A phenylalanine ring on a helix is the landmark of this binding site, with acidic side chains on either side of it and a pair of histidines in loops nearby. It belongs to a DUF4352 domain-containing protein from Actinomadura, and the binder set against it is a small protein of 87 residues built from four helices. Every structure and every binding effect described here is the product of computation; none has been measured.

Target sequence: MTPPGQTSPGSSRPTPSPSLVENNGTLESPLSDFKASVLGVSWATTLTDPQNGTTKPKGRYLLVRLALRNITKHPTHPPAHLSLHTADASEYAPEWDQTFGQTVLVGRGKVNDLNPGARTTLVLVYDIPAGTKPKAVAELKL

Starting binder sequence: MIDEIAKIFLKLWRETAGLGKYPRDEALIEEYSKRLRERFPQISDEKVRIISIQIVNIISTKKYNDEQIIEQIERFLNRFKNYFFGN

This is the structural model for those sequences.
């Protein structure tokens, strides 16, 4: 385990953050541990899960369903830094509460460790303006 | 319980993320999981691991101050408390 030099909000260079946008990690795709593909993209005006009922977005919810297979020899977990890139060059972070609800509580997949070779679905939820055109999640074209 | 979990995460986050001590999220998640298991042995290993992963996801993707970090962690855990703590 190698401690990095700087991981905090770096104001002067491509920043490392701890592990999720780590200085060393900025040289690696957040999907490098996985064979990943887009299963589907859909929009929703509300989302519902069995524990929390219905939520509304500020704009609209975009749901990006990914298939992920762990291609390493160690347990891994789905990555955090899965930014949505849009046609106007904006970037959006996932809504992790909704992502957890739609992936785990709705029963579509897991967010914990995947053994080597194991697969899961991850349902990423973004809250974006209705007129926004999604282009990619990390390096995966939509 | 939730407020104490949030304080544990904030303390560890300040000690590690701000100093570049844990370059990959896995090391941070393992340390959070260890501390949670030691303090709350009643929470299953699977749930401890999920909590650690999700909290790291939440607090690392945006820049939050200390009060916001506590708020985000407590909101998440309270929102899903039946899943994590309801058996």
């Amino acid at each position: 385990m190698t401690p990095p030099g700087q991981t905090s909000p770096g104001s002067s260079r491509p920043t490392p953050s701890p592990s999720l946008v780590e200085n060393n990690g900025t040289l690696e795709s957040p999907l490098s541990d996985f064979k990943a593909s887009v299963l589907g993209v859909s929009w929703a005006t509300t989302l519902t899960d069995p524990q929390n009922g219905t939520t509304k977005p500020k704009g609209r919810y975009l749901l990006v369903r990914l298939a992920l297979r762990n291609i390493t020899k160690h347990p891994t977990h789905p990555p955090a830094h899965l930014s949505l890139h849009t046609a106007d060059a904006s970037e959006y972070a996932p809504e992790w509460d909704q992502t957890f609800g739609q992936t785990v509580l709705v029963g579509r997949g897991k967010v914990n460790d995947l053994n080597p070779g194991a697969r899961t679905t991850l349902v990423l939820v973004y809250d974006i303006p209705a007129g926004t055109k999604p282009k990619a999640v990390a390096e995966l074209k939509l | 319980m939730i407020d104490e979990i949030a304080k544990i995460f904030l303390k560890l986050w300040r000690e590690t993320a701000g100093l570049g001590k844990y370059p990959r999220d896995e090391a941070l998640i393992e340390e959070y999981s260890k501390r949670l298991r030691e303090r709350f042995p009643q929470i299953s290993d699977e749930k401890v691991r999920i909590i650690s992963i999700q909290i790291v996801n939440i607090i690392s993707t945006k820049k939050y101050n200390d009060e916001q970090i506590i708020e985000q962690i407590e909101r998440f855990l309270n929102r899903f408390k039946n899943y994590f703590f309801g058996n």

The landmark ring is the target's Phe100. Around it lie the target's Trp96, Asp97, Val104 and Leu105, with Val111, Asn112 and Asp113 in one loop and His77, Ala80 and His81 in others. The binder covers this surface mainly with helices 3 and 4, while helix 2 lies towards the histidines. In the starting design, binder residues Ile50, Gln54, Phe76, Phe80, Tyr83 and Phe84 all pack against Phe100, and Arg49 and Arg79 form salt bridges with Asp113 and Asp97. This design is the first template; each candidate is compared with the template of the moment.

The first candidate carries two substitutions, Leu19Ile and Asp25Phe. Leu19, in the loop before helix 2, has no steady target contact, and Asp25, on helix 2, only grazes the target's Leu20 and His77. The predicted outcome for this pair is a large loss of affinity, and the template is kept. The model no longer finds a reliable placement for the binder, so there are no new contacts to read. A bulky aromatic in place of a small acid may fit poorly here, but the two changes are not separated.

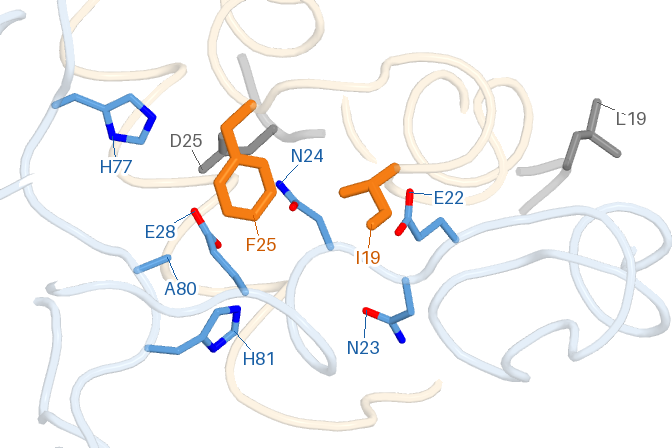
Close-up of Leu19Ile and Asp25Phe, old side chains gray and new ones orange, with target residues including His77, Ala80 and His81 in blue. Here and below, any dashes link polar atoms that lie close in one sampled model; the description keeps to bonds found in a majority of the models.

The next candidate is Ile29Asn. Ile29, on helix 2, packs against the target's His77. Scoring suggests poorer binding to the target, and the substitution is dropped. Asn29 makes only a marginal contact with His77 and the binder shifts. Replacing a greasy side chain with a polar one probably weakens the packing.

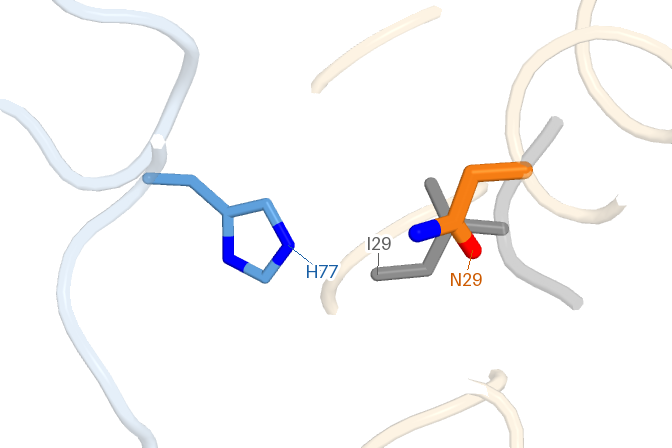
Close-up of Ile29Asn beside the target's His77.

Asn82Ser falls on helix 4, where Asn82 lightly touches the target's Gln51. When you put serine here, the predicted affinity for the target falls, and the template stands. Ser82 touches Gln51 just as lightly, and the binder's Thr61 even gains packing on Trp96 as the pose moves. The contacts do not explain the drop.

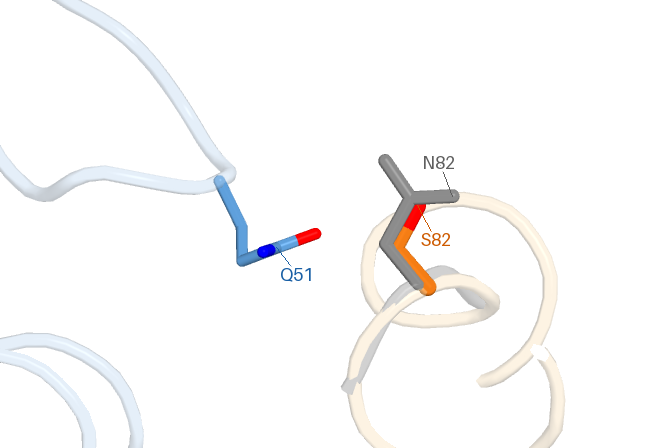
Close-up of Asn82Ser beside the target's Gln51.

Phe80Tyr is also on helix 4. Phe80 packs on the target's Asp97, Phe100 and Leu105. For the tyrosine variant, the predicted strength of binding grows by a large margin, and Tyr80 enters the template. The ring keeps its old neighbors and adds packing on Gln51, Asn52 and Gly101, along with hydrogen bonds to Asp49, Asn52 and the backbone of Asp97. Elsewhere, the binder's Lys62 gains a salt bridge with the target's Glu95, while Ile50 gives up its packing on Phe100. A hydroxyl on a retained aromatic ring can serve polar neighbors, which may account for part of the gain.

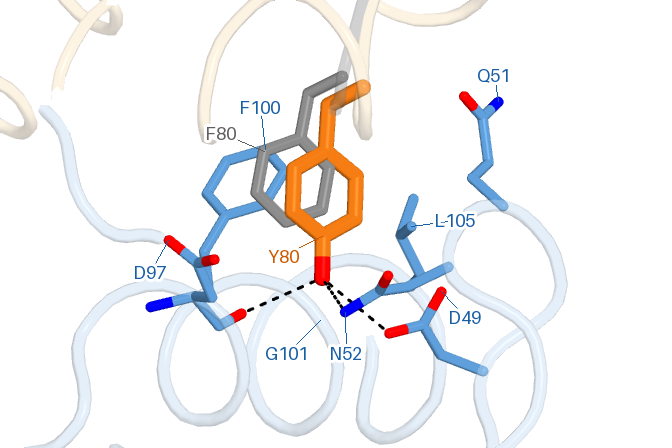
Close-up of Phe80Tyr with the target's Asp49, Asn52, Asp97, Phe100 and Leu105.

Two substitutions come together in the next candidate: Lys11Glu and Gln54Met. Lys11, on helix 1, has no steady target contact; Gln54, on helix 3, packs on the target's Phe100 and Val111. The double variant's affinity probably rises above that of the template, and both changes are carried forward. Glu11 still touches nothing steadily, while Met54 keeps both old contacts and adds Trp96. The flexible, nonpolar methionine seems suited to this greasy patch, though the pair does not show how much Glu11 contributes.

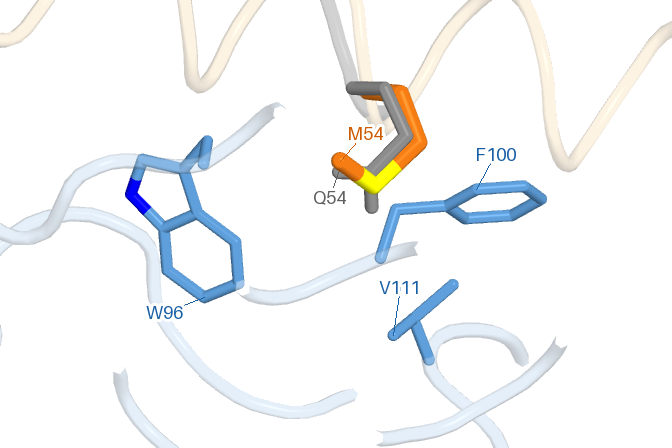
Close-up of Gln54Met with the target's Trp96, Phe100 and Val111.

Ile53Glu and Phe76Ile are tried as a pair. Ile53, on helix 3, packs on the target's His77 and Asn112; Phe76, on helix 4, packs on Asp97 and Phe100. The prediction is again a large loss of affinity, and neither substitution is kept. The model gives no trustworthy placement. One change puts a charge where a greasy side chain was and the other removes an aromatic ring; either or both could be to blame.

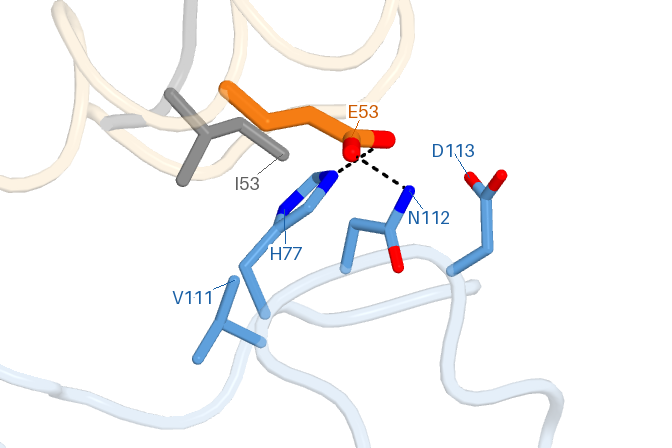
Close-up of Ile53Glu with the target's His77, Val111, Asn112 and Asp113.

Lys63Tyr lies in the loop between helices 3 and 4, where Lys63 has no steady target contact. Scoring suggests essentially unchanged binding, and the template keeps its lysine. Tyr63 finds no steady partner either. The pose shifts enough for Tyr80 to gain contacts with Asp49, Gln51 and Asn52, while the binder's Arg24 loses a salt bridge with the target's Asp33. With no direct role at this position, a flat result is unsurprising.

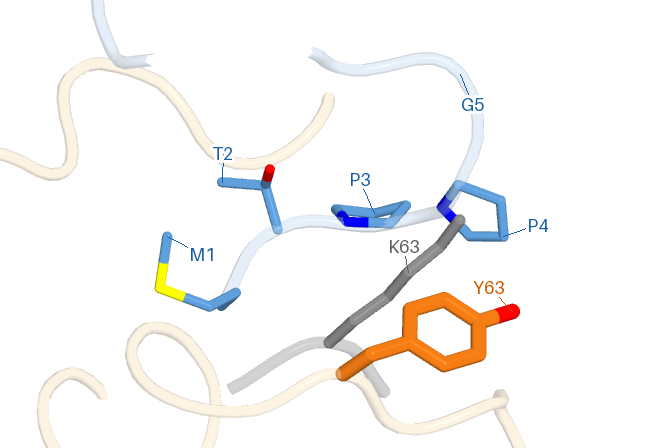
Close-up of Lys63Tyr with target residues Met1 to Gly5.

Ser60Asn sits near the end of helix 3, where Ser60 lightly touches the target's Ala80 and His81. When you put asparagine here, the predicted affinity falls sharply, and serine stays. Asn60 packs on His81, and Asn57 gains hydrogen bonds to the backbones of Ala80 and His81, but Thr61 loses its packing on those same two residues. The larger side chain may crowd the site, although the contacts do not account for so large a drop.

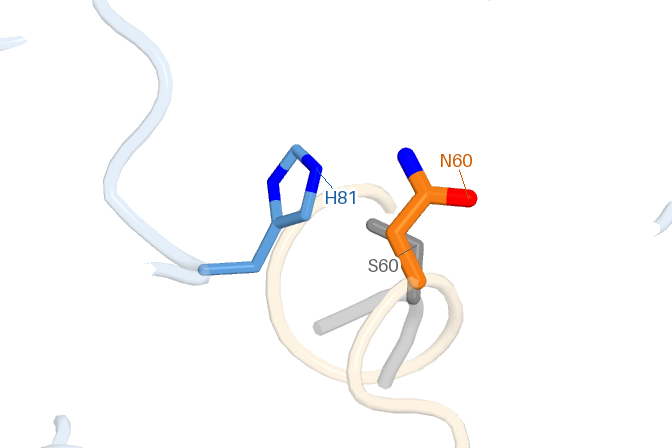
Close-up of Ser60Asn beside the target's His81, with the old binder laid onto the new pose.

Tyr83Phe returns to helix 4. Tyr83 packs on the target's Phe100, Val104 and Leu105. For the phenylalanine variant, the predicted strength of binding persists, about level with the template, which is left unchanged. Phe83 packs on the same three residues, which suggests that the ring matters here more than the hydroxyl.

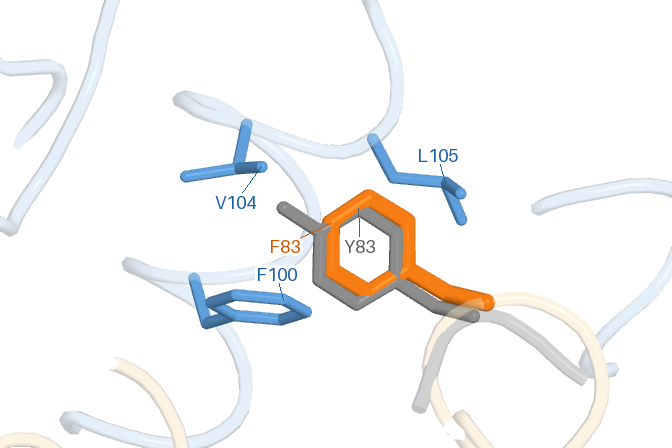
Close-up of Tyr83Phe with the target's Phe100, Val104 and Leu105.

In Glu46Met, the old residue, on helix 3, makes slight contact with the target's Asn112. The variant's affinity probably stays level with the template's, and the glutamate remains. Met46 touches Asn112 just as slightly. A charge at this edge of the interface appears to be neither needed nor harmful.

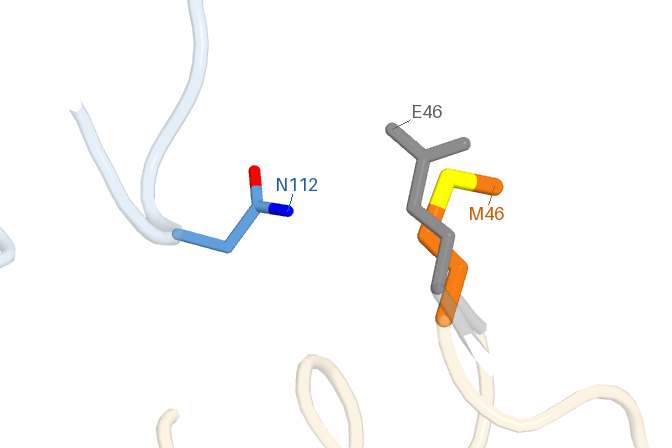
Close-up of Glu46Met beside the target's Asn112.

The next candidate joins Lys63Gly to Tyr83Ser. Lys63 has no steady target contact, and Tyr83 packs on Phe100, Val104 and Leu105 as before. The predicted outcome for the pair is a large loss of affinity, so both are set aside. Ser83 forms a hydrogen bond to Gln51 but abandons all three packing partners. Other contacts appear, among them a salt bridge from the binder's Arg75 to the target's Glu95, without rescuing the result. Loss of the ring is the likelier cause, since phenylalanine is tolerated at 83, but the glycine is not tested alone.

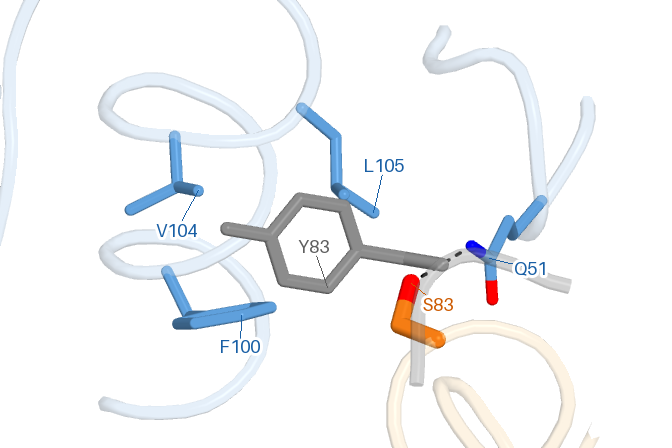
Close-up of Tyr83Ser with the target's Gln51, Phe100, Val104 and Leu105.

Ile58Val and Phe84Tyr are introduced together. Ile58, on helix 3, brushes the target's Trp96; Phe84, near the end of helix 4, packs on Phe100. Scoring suggests much poorer binding to the target, and the template does not change. Val58 now packs on Trp96, but Tyr84 has no steady contact, and Phe76 moves its packing from Phe100 to Trp96. The added hydroxyl may suit this greasy spot badly, though the valine could share the blame.

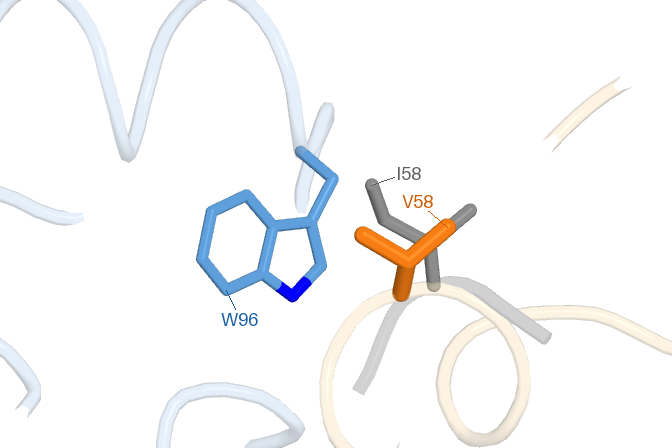
Close-up of Ile58Val beside the target's Trp96.

Arg49Tyr comes with Met54Arg, both on helix 3. Arg49 packs on the target's Asp113 and forms a salt bridge with it; Met54 packs on Trp96, Phe100 and Val111. When you put this pair into the binder, the predicted affinity falls heavily, and both old residues stay. Tyr49 packs on Asn112 and Asp113 without the salt bridge, Arg54 keeps only Trp96, and the binder adopts a different pose. One change removes a charge that faces an acid and the other places a charge among greasy neighbors, so the loss cannot be assigned to either.

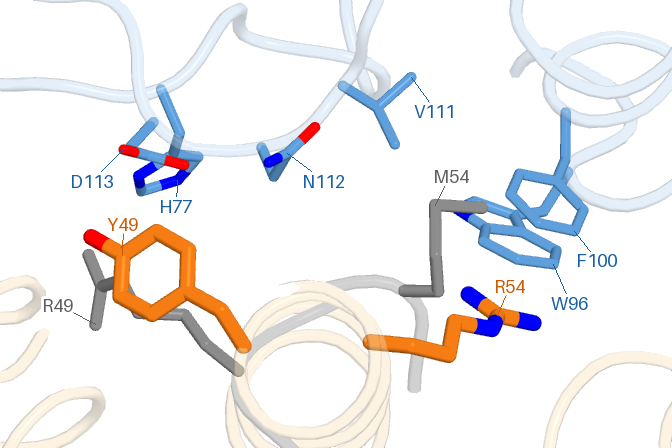
Close-up of Met54Arg and Arg49Tyr with the target's Trp96, Phe100, Val111, Asn112 and Asp113.

Lys21Gln and Tyr32Leu both fall on helix 2, and neither old residue has a steady target contact. For the double variant, the predicted strength of binding grows, and both substitutions join the template. Gln21 packs on the target's His81, Asp25 gains a hydrogen bond to His81, and Glu26 gains one to His77. Arg24 loses its salt bridge with Asp33, and Arg49 its packing on Asp113. The closer hold on the histidines may explain the gain; Leu32 touches nothing steadily, and its share is unknown.

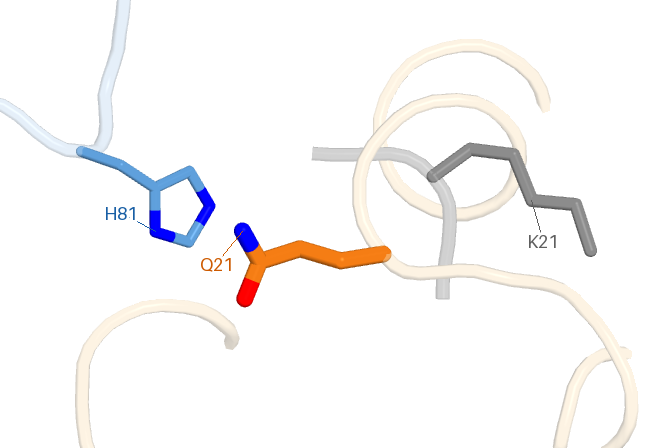
Close-up of Lys21Gln beside the target's His81.

Ile50Phe and Ile58Val are both on helix 3. Ile50 packs on the target's Phe100 and Asn112, while Ile58 lightly touches Trp96 and Asp97. The pair's affinity probably sinks far below the template's, and both isoleucines stay. Phe50 keeps Asn112 but loses Phe100, and the histidine contacts of Gln21, Tyr22 and Glu26 disappear. The larger ring may not fit at 50, but the valine again clouds the reading.

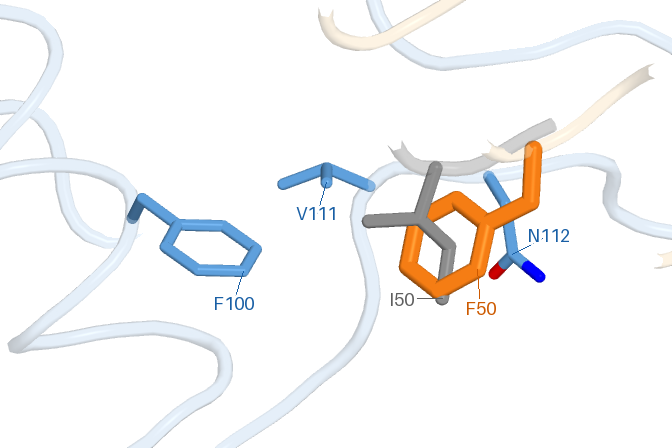
Close-up of Ile50Phe with the target's Phe100, Val111 and Asn112.

In Glu26Met, the old residue, on helix 2, forms a hydrogen bond to the target's His77. The predicted outcome is no clear change in affinity, and the glutamate remains. Met26 packs on His77 instead, while Tyr22 loses its packing on His81. Histidine can accept either a polar or a greasy neighbor, which fits the even result.

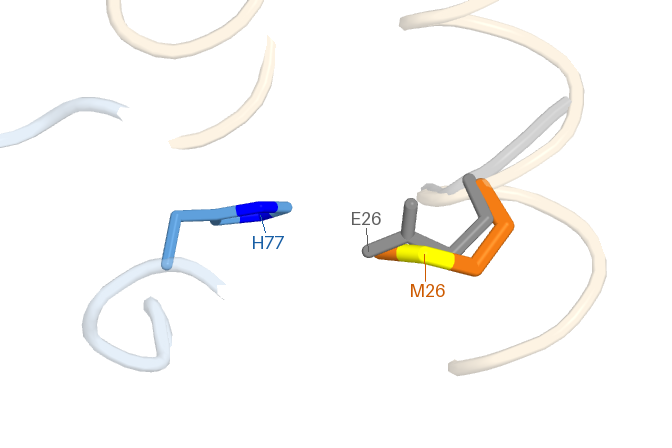
Close-up of Glu26Met beside the target's His77.

Tyr80Phe revisits helix 4. Tyr80 packs on the target's Asn52, Asp97, Phe100, Gly101 and Leu105, and hydrogen-bonds to both the side chain and the backbone of Asp97. Scoring suggests roughly unchanged binding, and tyrosine is retained. Phe80 keeps all the packing except that on Gly101 and loses the hydrogen bonds, while Asn57, Ile58 and Thr61 gain contacts with Trp96. Those gains may offset the missing hydroxyl, whose value seems to depend on the rest of the binder.

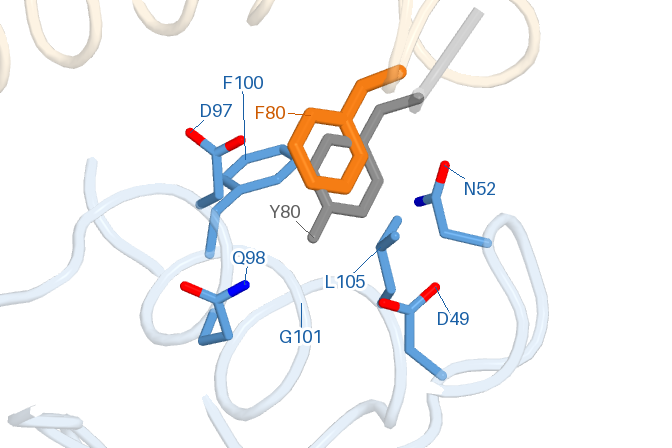
Close-up of Tyr80Phe with the target's Asn52, Asp97, Phe100, Gly101 and Leu105.

Ile53Leu is on helix 3, where Ile53 packs on the target's His77 and Asn112. When you put leucine here, the predicted affinity holds about level, and isoleucine stays. Leu53 packs on the same two residues, as might be expected of a side chain equal in size and greasiness.

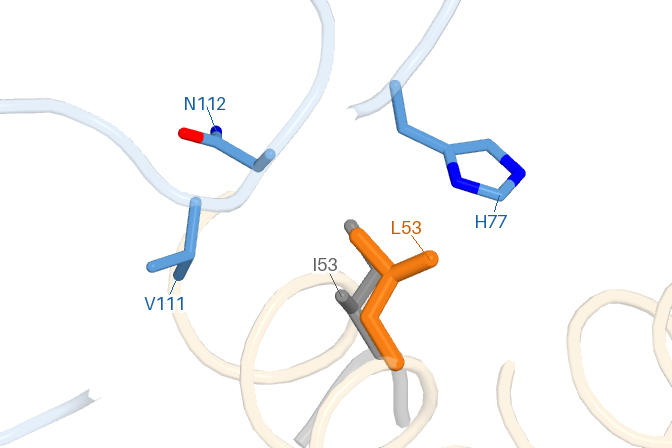
Close-up of Ile53Leu with the target's His77, Val111 and Asn112.

The best design is therefore the template that carries Lys11Glu, Lys21Gln, Tyr32Leu, Gln54Met and Phe80Tyr. Its predicted binding is far better than that of the starting design.

Final binder sequence: MIDEIAKIFLELWRETAGLGQYPRDEALIEELSKRLRERFPQISDEKVRIISIMIVNIISTKKYNDEQIIEQIERFLNRYKNYFFGN

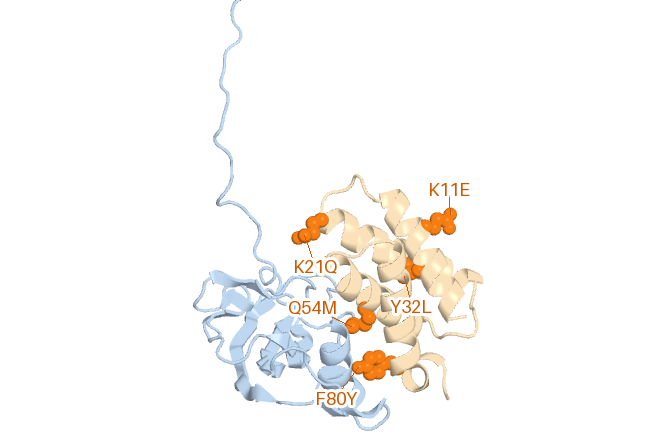
The whole final complex, target pale blue and binder pale orange, with the side chains that differ from the starting design shown as orange spheres.

What the predictions favor is a binder that surrounds Phe100 with greasy and aromatic side chains and meets the nearby charges at the rim. Position 83 wants an aromatic ring, with or without a hydroxyl. Position 80 also wants a ring; tyrosine brings a large predicted gain in the early template, yet phenylalanine does about as well in the later one. Methionine looks favorable at 54, and isoleucine or leucine serves at 53. Keeping Ile50, Phe76 and Phe84 is prudent, though their replacements were tried only in pairs.

Around this core, Arg49 and Arg79 face Asp113 and Asp97, and Lys62 faces Glu95, so basic side chains make sense there. Towards His77 and His81, Gln21, Asp25 and Glu26 offer polar contacts, and methionine is tolerated at 26. Asparagine at 29 is predicted to cost affinity, as is asparagine at 60, where the small serine is preferred.

The main things to avoid are charges among the greasy contacts at 53 and 54, and the loss of the ring at 83, with the caution that each of these was seen only alongside a second change. Valine at 58 appears in two poor pairs and remains suspect, not proven harmful. Contact lists are also an incomplete guide: serine at 82 is predicted to weaken binding while leaving its own contact almost untouched.